Side-chain changes in a minibinder against RNA polymerase subunit Rpo11

The site on Rpo11, a DNA-directed RNA polymerase subunit from Thermoplasmata, mixes aliphatic and aromatic side chains with acidic and basic ones. A binder has to cover the nonpolar surface without stranding nearby charges away from water. Here a 91-residue helical minibinder meets the site mainly through its second and third helices. All structures and shifts in binding come from a computational model that assesses predicted interfaces, and none is measured.

Target sequence: MMEGKVLKEKAKELETEVDEKNETILNTLKERLLRYESVSYVECSKEHPLLSRPRIYVRVNEGKPRDIVVKALRDLQKEFKSFREQIEKKK

Starting binder: MSRNNRRRSSRRWRELFEFIEEFKENPEADLLDFLEFSSEALKGEEGGGVDEDEIRELRRLLRELITENLIILSEFLEFFREERRRRRRRQ

Folding the sequences together gives this model.
């Protein structure tokens, strides 16, 4: 159900626009991406929150930016699933 | 700590509730740090220090947050799969 478009995809850059308005998850993705050594720059912009979709811009030193973003998303899934298991254990 | 004062014996829970209030006021707060701190607090829960109803509400809140964000992450991953499929058709 997420809609958006890839605004720019070059060898070392990726810019994506999405209709996700949850600032917390977008910031969490940014922070996770910045932990990778291959990532040199990440920006999430909300120039007009009421008028435009958030944009995520990523620049990398190595690898492909799309692959690194997908890895970050999968890593976050693993972490959230781990937390889910922890809070559902009562012992 | 047998003075039977729940607030004093529940210092971690007080810190957690303060963190929750800070999280609500700051949408740029790190969601994973919040989840990690909350999960640690639940692991250390003791029957004498915190109201059982408050513990139940915290678990419910965390479960809802985790579920909502897992859905967003899945949609984000699917967006990239659909974008690649659309790009191939145009080529």
């Amino acid at each position: 159900m997420m809609e958006g478009k890839v605004l720019k995809e070059k060898a070392k850059e990726l810019e994506t626009e999405v209709d996700e308005k949850n600032e917390t998850i977008l910031n969490t993705l940014k922070e996770r991406l910045l932990r990778y050594e291959s990532v040199s720059y990440v920006e999430c912009s909300k120039e007009h929150p009421l008028l435009s979709r958030p944009r995520i811009y990523v620049r990398v030193n190595e690898g492909k930016p799309r692959d690194i973003v997908v890895k970050a998303l999968r890593d976050l899934q693993k972490e959230f699933k781990s937390f889910r298991e922890q809070i559902e254990k009562k012992k | 700590m047998s003075r039977n004062n729940r607030r004093r014996s529940s210092r971690r829970w007080r810190e957690l509730f303060e963190f929750i209030e800070e999280f609500k006021e700051n949408p740029e707060a790190d969601l994973l740090d919040f989840l990690e701190f909350s999960s640690e607090a639940l692991k250390g829960e003791e029957g004498g220090g915190v109201d059982e109803d408050e513990i139940r509400e915290l678990r419910r809140l965390l479960r809802e947050l985790i579920t909502e964000n897992l859905i967003i992450l899945s949609e984000f991953l699917e967006f990239f799969r659909e974008e690649r499929r659309r790009r191939r058709r145009r080529q």

Each mutant is made from, and compared with, the best design so far, called the incumbent. Changed residues always belong to the binder, and the partners they contact belong to the target.

The first mutant combines Leu32 to Gln with Phe80 to Tyr and is predicted to be neutral. In helix 2, Gln32 keeps target Leu76 and Glu79 but gives up Thr28, Phe80 and Phe83. In helix 3, Tyr80 retains most of the old ring's packing and adds a hydrogen bond to target Thr16. The starting design remains the incumbent.

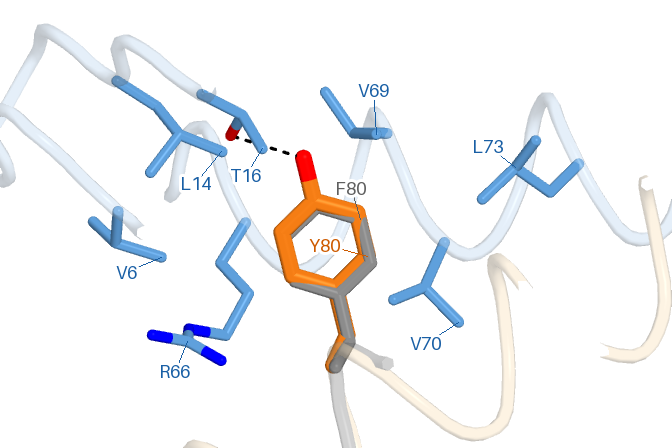
Phe80 to Tyr near target Leu14, Thr16, Val69 and Leu73, with the old side chain gray, the new one orange and target residues blue. Only one of the repeated predictions is pictured each time, with dashes for its possible hydrogen bonds; a bond that most other predictions lack is treated as absent in the text.

With Leu62 to Val and Glu75 to Asp, predicted affinity holds steady. Both changes shorten a helix 3 side chain while keeping its character. Val62 still reaches target Ile87, and Asp75 keeps Met2 but loses Met1. Neither is carried forward.

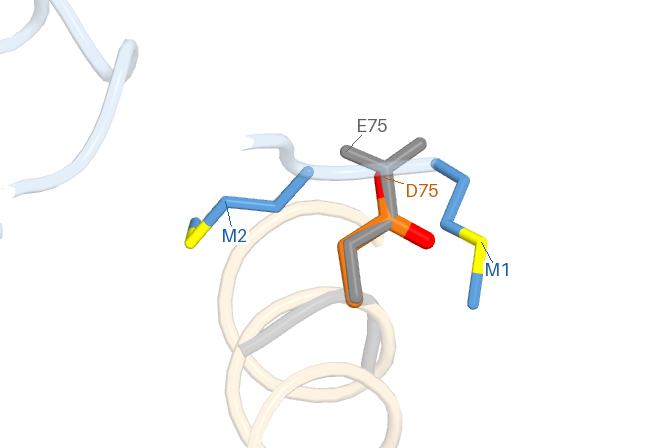
Glu75 to Asp beside target Met1 and Met2.

Leu32 to Asp, Glu75 to Ile and Arg87 to His together are predicted to weaken binding. Asp32 trades leucine's packing for salt bridges to target Arg32 and Arg35, but also sits near the like charge of Glu79. Ile75 touches only Met2, and His87 loses the salt bridge to Glu9. The new ion pairs apparently do not cover these losses.

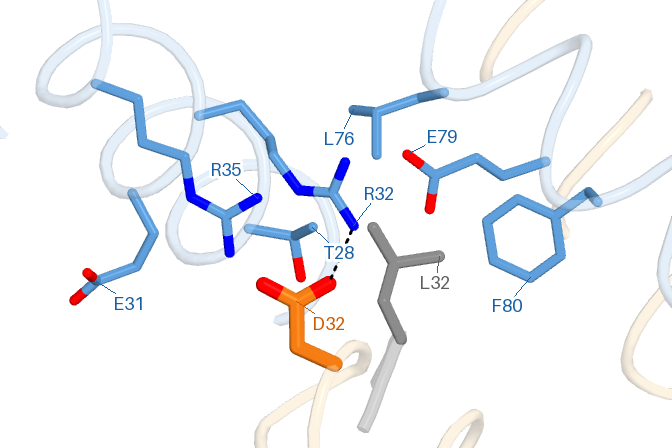
Leu32 to Asp among target Thr28, Arg32, Arg35, Leu76 and Glu79.

A mutant carrying Leu32 to Trp, Ile72 to Val and Phe79 to Tyr is predicted to bind worse. Despite its size, Trp32 packs only against target Glu79, and Val72 loses Glu20. Tyr79 hydrogen-bonds to the strand backbone at target Lys5 and Val6 but leaves Thr16. Reduced packing at all three positions is a plausible cause.

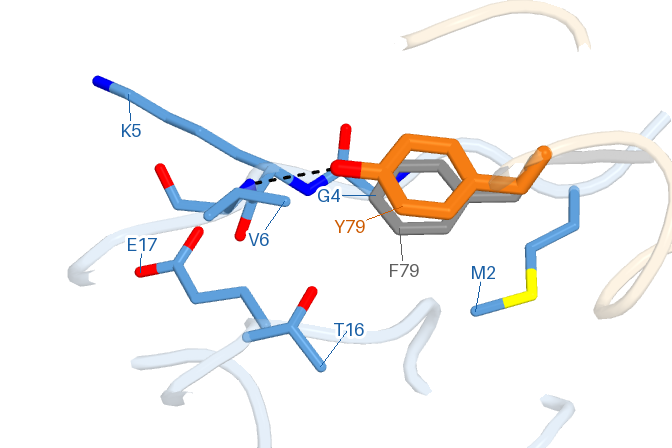
Phe79 to Tyr beside target Gly4, Lys5, Val6 and Thr16.

On changing Glu28 to Tyr, Glu36 to Phe and Asn69 to Trp, predicted affinity falls. Tyr28, in the loop before helix 2, loses a backbone hydrogen bond to target Asn27, and Phe36 only grazes Phe83. Trp69 meets the same Ile25 and Phe80 as the asparagine did, so three added rings find no new partners.

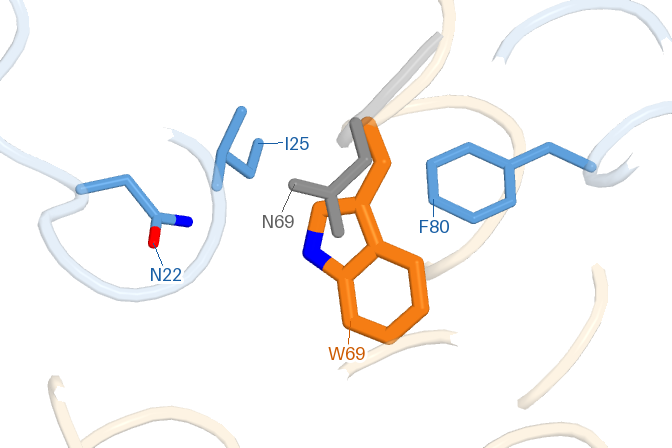
Asn69 to Trp near target Asn22, Ile25 and Phe80.

Pairing Leu73 to Phe with Phe79 to Ala is predicted to be deleterious. Phe73 keeps leucine's partners, target Ile25, Leu76, Gln77 and Phe80. Ala79 retains Gly4 but cannot reach Lys5, Val6 or Thr16. Uncovering this strand is the more visible loss, although crowding by Phe73 may contribute.

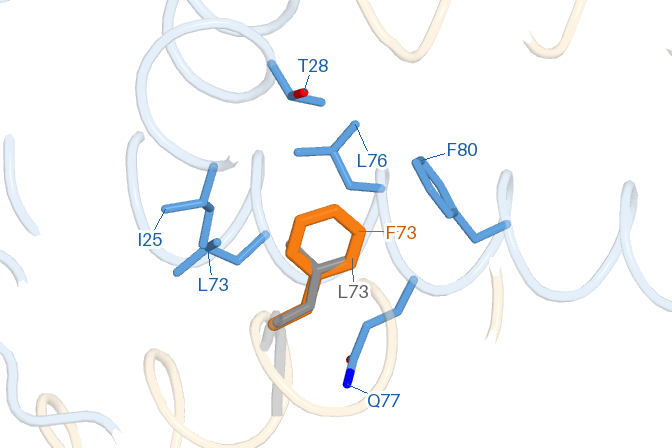
Leu73 to Phe among target Ile25, Leu76, Gln77 and Phe80.

The mutant with Asn5 to Glu, Phe23 to Val and Leu61 to Gln is predicted to bind more tightly. Positions 5 and 61 have no stable target contact before or after. In helix 1, the ring's packing on target Thr24 gives way to a backbone hydrogen bond from Val23, and binder Asn26 gains another to Thr24. The smaller residue may let this segment settle differently, but no change is tested alone. This mutant becomes the incumbent.

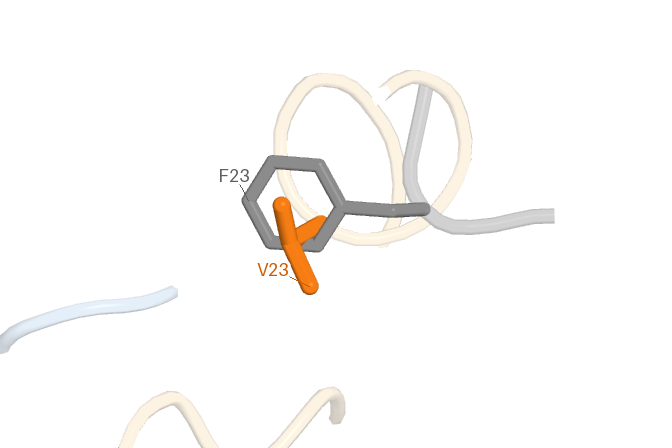
Phe23 to Val, with the old binder laid onto the new pose and no target residue close enough to be drawn.

Leu32 to Gln with Leu35 to Ile is predicted to strengthen binding. The incumbent's Leu32 lies against target Arg32, Leu76 and Glu79. Gln32 keeps the first two and hydrogen-bonds to Arg32 and Arg35, as suits an uncharged amide, while Ile35 preserves packing on target Phe80 and Phe83. Gln32 lacked these bonds in the earlier neutral mutant, so any benefit may depend on its surroundings. Both changes enter the incumbent.

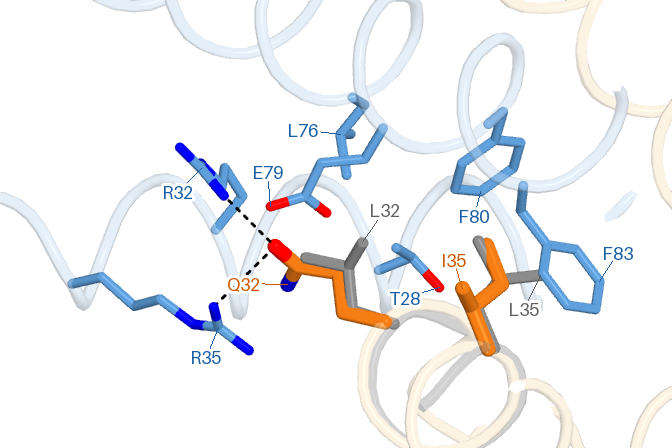
Leu32 to Gln and Leu35 to Ile near target Arg32, Arg35, Leu76, Phe80 and Phe83.

Ser38 to Gly, Leu62 to Met and Ser74 to Gln leave predicted affinity about where it was. Gly38 largely lets go of target Phe83, whereas the longer Met62 holds it and adds Ile87. Gln74 keeps serine's hydrogen bond to Gln77. Gains and losses may cancel, and the incumbent stays.

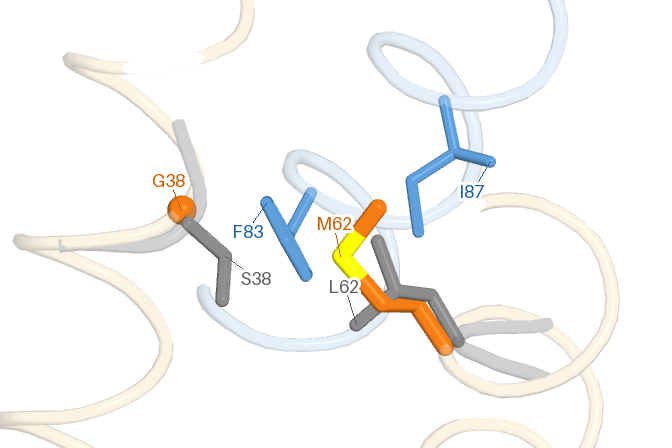
Leu62 to Met and Ser38 to Gly beside target Phe83 and Ile87.

For Leu31 to Asn, Ile66 to Arg and Glu75 to Gln, predicted affinity falls sharply. No reliable complex is modelled, so the new contacts are unknown. In the incumbent, Leu31 covers target Thr24, Thr28 and Phe80, Ile66 covers Phe80 and Phe83, and Glu75 lies against Met1 and Met2. Placing an amide and a charge around the target's aromatic rings probably disrupts the nonpolar core.

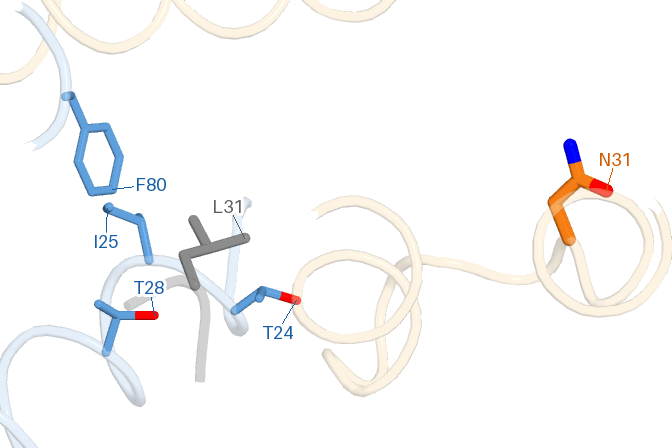
Leu31 to Asn, laid onto the incumbent's pose, near target Thr24, Ile25, Thr28 and Phe80.

Combining Ile35 to Val, Glu75 to Val and Phe79 to His gives a mutant predicted to bind more weakly. Val35 still touches target Phe80 and Phe83, with one carbon fewer. Val75 escapes the like charge of Glu20 but loses Met1, and His79 replaces packing on Thr16 with a hydrogen bond. Thinner nonpolar coverage may explain the result.

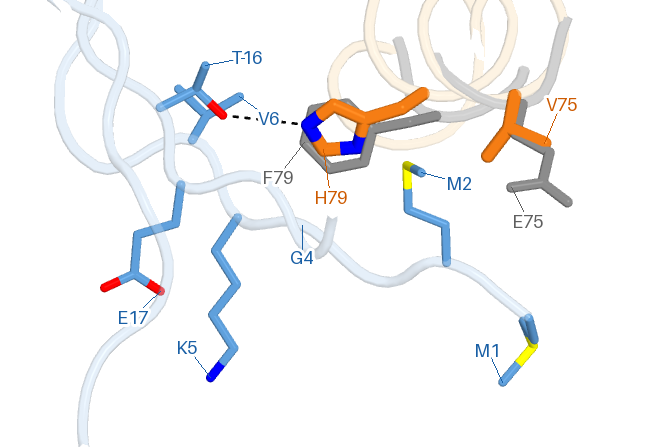
Phe79 to His and Glu75 to Val near target Met1, Met2, Gly4, Lys5 and Thr16.

Ala29 to Glu, Leu70 to Tyr and Phe76 to Tyr are predicted to be strongly deleterious. Glu29 loses the loop's backbone bond to target Asn27. Tyr70 keeps Gln77 but abandons Phe80, Lys81 and Arg84. Tyr76 hydrogen-bonds to Thr16, yet loses Ile56 and brings a hydroxyl into a pocket lined by Met2, Val18, Leu26, Leu29 and Leu73. Any of the three could contribute.

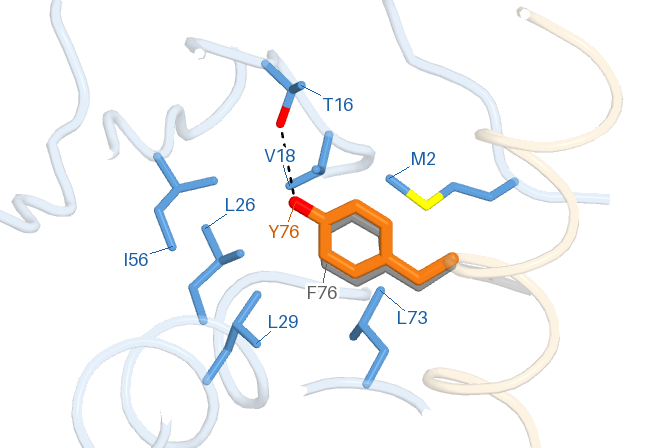
Phe76 to Tyr among target Met2, Thr16, Val18, Leu26, Leu29, Ile56 and Leu73.

Thr67 to Leu with Phe80 to Tyr is predicted to bind about as well as the incumbent, which is retained. Thr67 only brushes target Arg84, and Leu67 has no lasting contact. Tyr80 again bonds to Thr16, this time losing Val70, so its pocket seems to accept a hydroxyl without rewarding it.

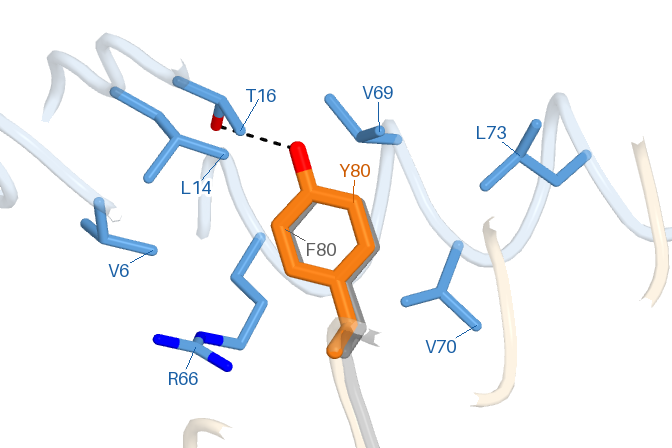
Phe80 to Tyr near target Leu14, Thr16, Arg66, Val69 and Val70.

With Glu28 to Asn, Gln32 to Tyr and Asp33 to Gly, the binder is predicted to bind worse. Asn28 still bonds to target Asn27, and Gly33 drops a marginal contact with Arg35. Tyr32 packs more widely and bonds to Arg35 and Glu79, but no longer to Arg32. Binder residues 23, 26 and 29 lose their backbone bonds to the target, suggesting that a displaced loop outweighs the extra packing.

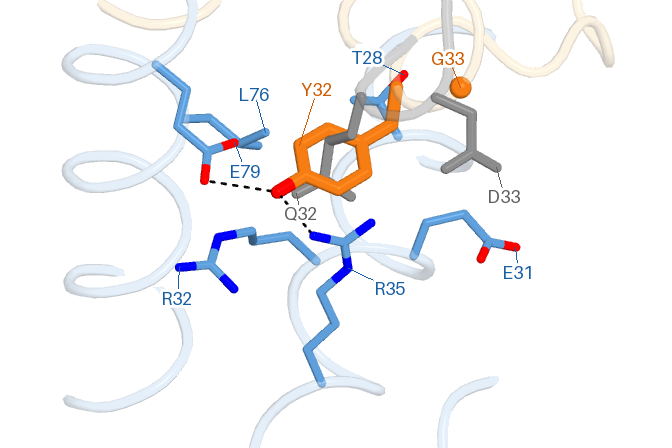
Gln32 to Tyr and Asp33 to Gly near target Thr28, Arg32, Arg35 and Glu79.

Ser39 to Gly, Arg59 to Gln and Glu75 to Asp are predicted to weaken binding. Gly39 keeps a backbone bond to target Gln86 but loses serine's other bond there and its packing on Phe83. Gln59 loses Lys90 and the bond to the Ile87 backbone. Asp75 keeps both methionines and appeared earlier in a neutral mutant, which points toward the other two changes.

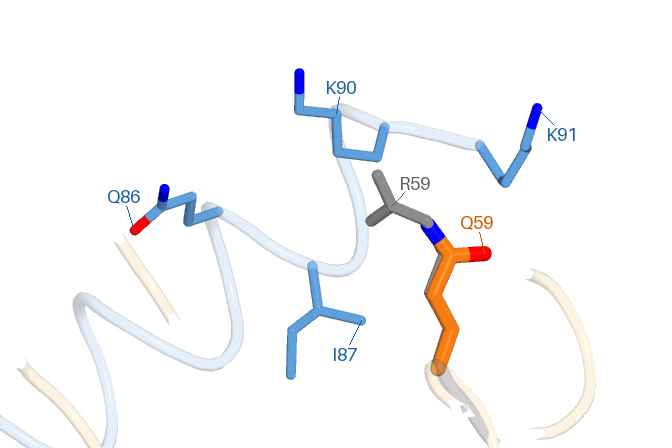
Arg59 to Gln beside target Gln86, Ile87 and Lys90.

When Leu31 to Pro, Ile35 to Pro and Arg59 to Tyr are combined, predicted affinity falls steeply. No dependable pose emerges. Proline lacks the amide hydrogen that a helix needs, so two of them probably distort helix 2 where it meets target Phe80. Tyr59 also removes the arginine that bonded to the Ile87 backbone.

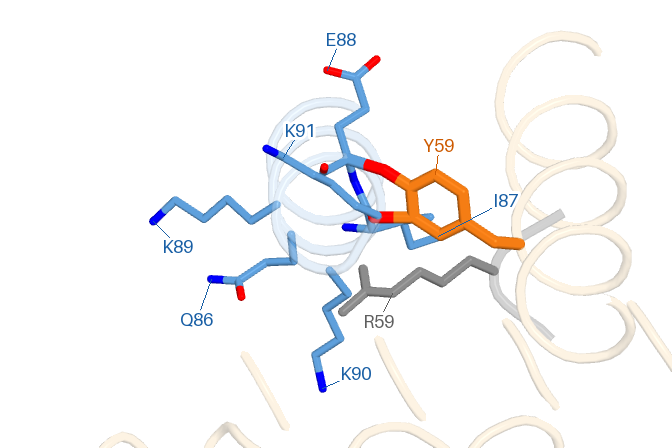
Arg59 to Tyr near target Gln86, Ile87, Glu88 and Lys90.

Glu46 to Gln, Glu83 to Gln and Arg87 to Asp are together predicted to be neutral and are not kept. Gln46 leaves target Lys90, and Gln83 gives up both a salt bridge to Arg66 and a like-charge contact with Glu9. Asp87 swaps arginine's partners, pairing with Arg66 and opposing Glu9. With both charges present on the target, attraction and repulsion may simply trade places.

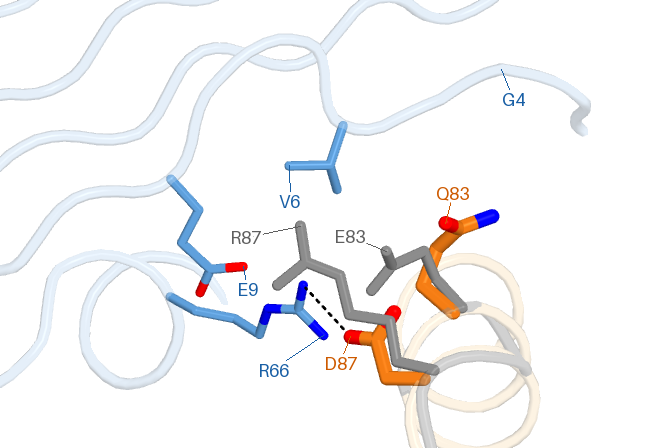
Glu83 to Gln and Arg87 to Asp near target Val6, Glu9 and Arg66.

Leu31 to Ile with Phe80 to Tyr produces no clear shift in predicted affinity. Ile31 keeps target Thr28 and Phe80 and exchanges Thr24 for Ile25, preserving nonpolar cover. Tyr80 once more adds its bond to Thr16, and the incumbent stands.

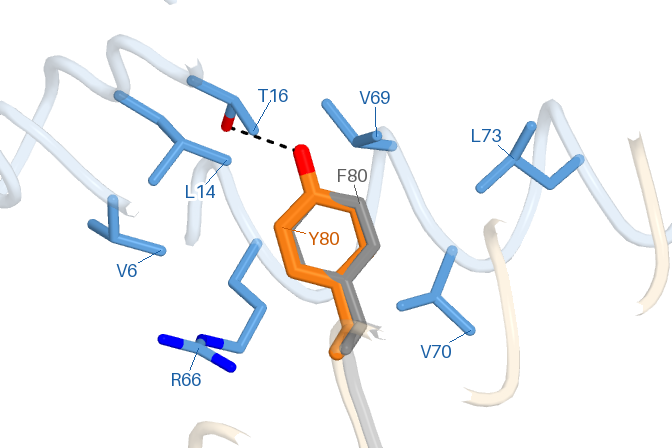
Phe80 to Tyr among target Leu14, Thr16, Val69, Val70 and Leu73.

The best design overall is predicted to bind better than the start and has a confidently modelled interface. It carries Asn5 to Glu, Phe23 to Val, Leu32 to Gln, Leu35 to Ile and Leu61 to Gln.

Final binder: MSRNERRRSSRRWRELFEFIEEVKENPEADLQDFIEFSSEALKGEEGGGVDEDEIRELRRQLRELITENLIILSEFLEFFREERRRRRRRQ

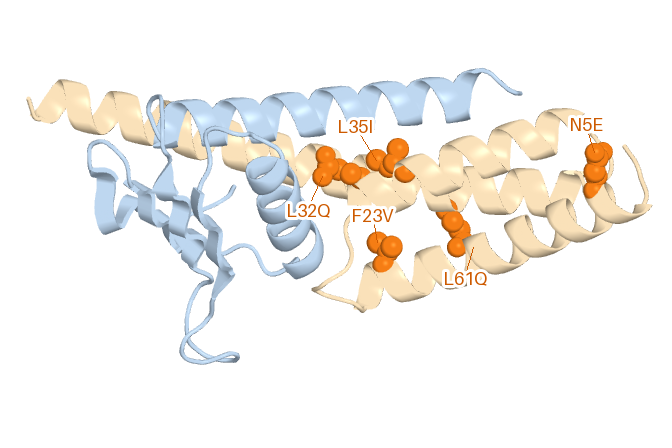
The final complex, with the target pale blue, the binder pale orange and side chains that differ from the start as orange spheres.

Because changes always come in groups, preferences at single positions are inferences. The predictions favor an aliphatic core of binder Leu31 or Ile31, Ile35, Ile66, Leu70 and Leu73 around target Phe80 and Phe83. Further along helix 3, they favor phenylalanine at 76 in the nonpolar pocket and at 79 against the strand, while binder position 80 accepts phenylalanine or tyrosine.

At the margins, the predictions favor glutamine at 32 facing target Arg32 and Arg35, and Val23 with a loop that keeps its backbone bonds to target Thr24 and Asn27. Binder Ser39 and Arg59 appear useful near target Gln86 and Ile87, whereas positions 62, 67 and 74 and the charges at 83 and 87 look more tolerant. They disfavor polar or charged replacements in the core, proline in helix 2, aspartate or large rings at 32, and hydrogen bonds gained at the expense of close nonpolar packing.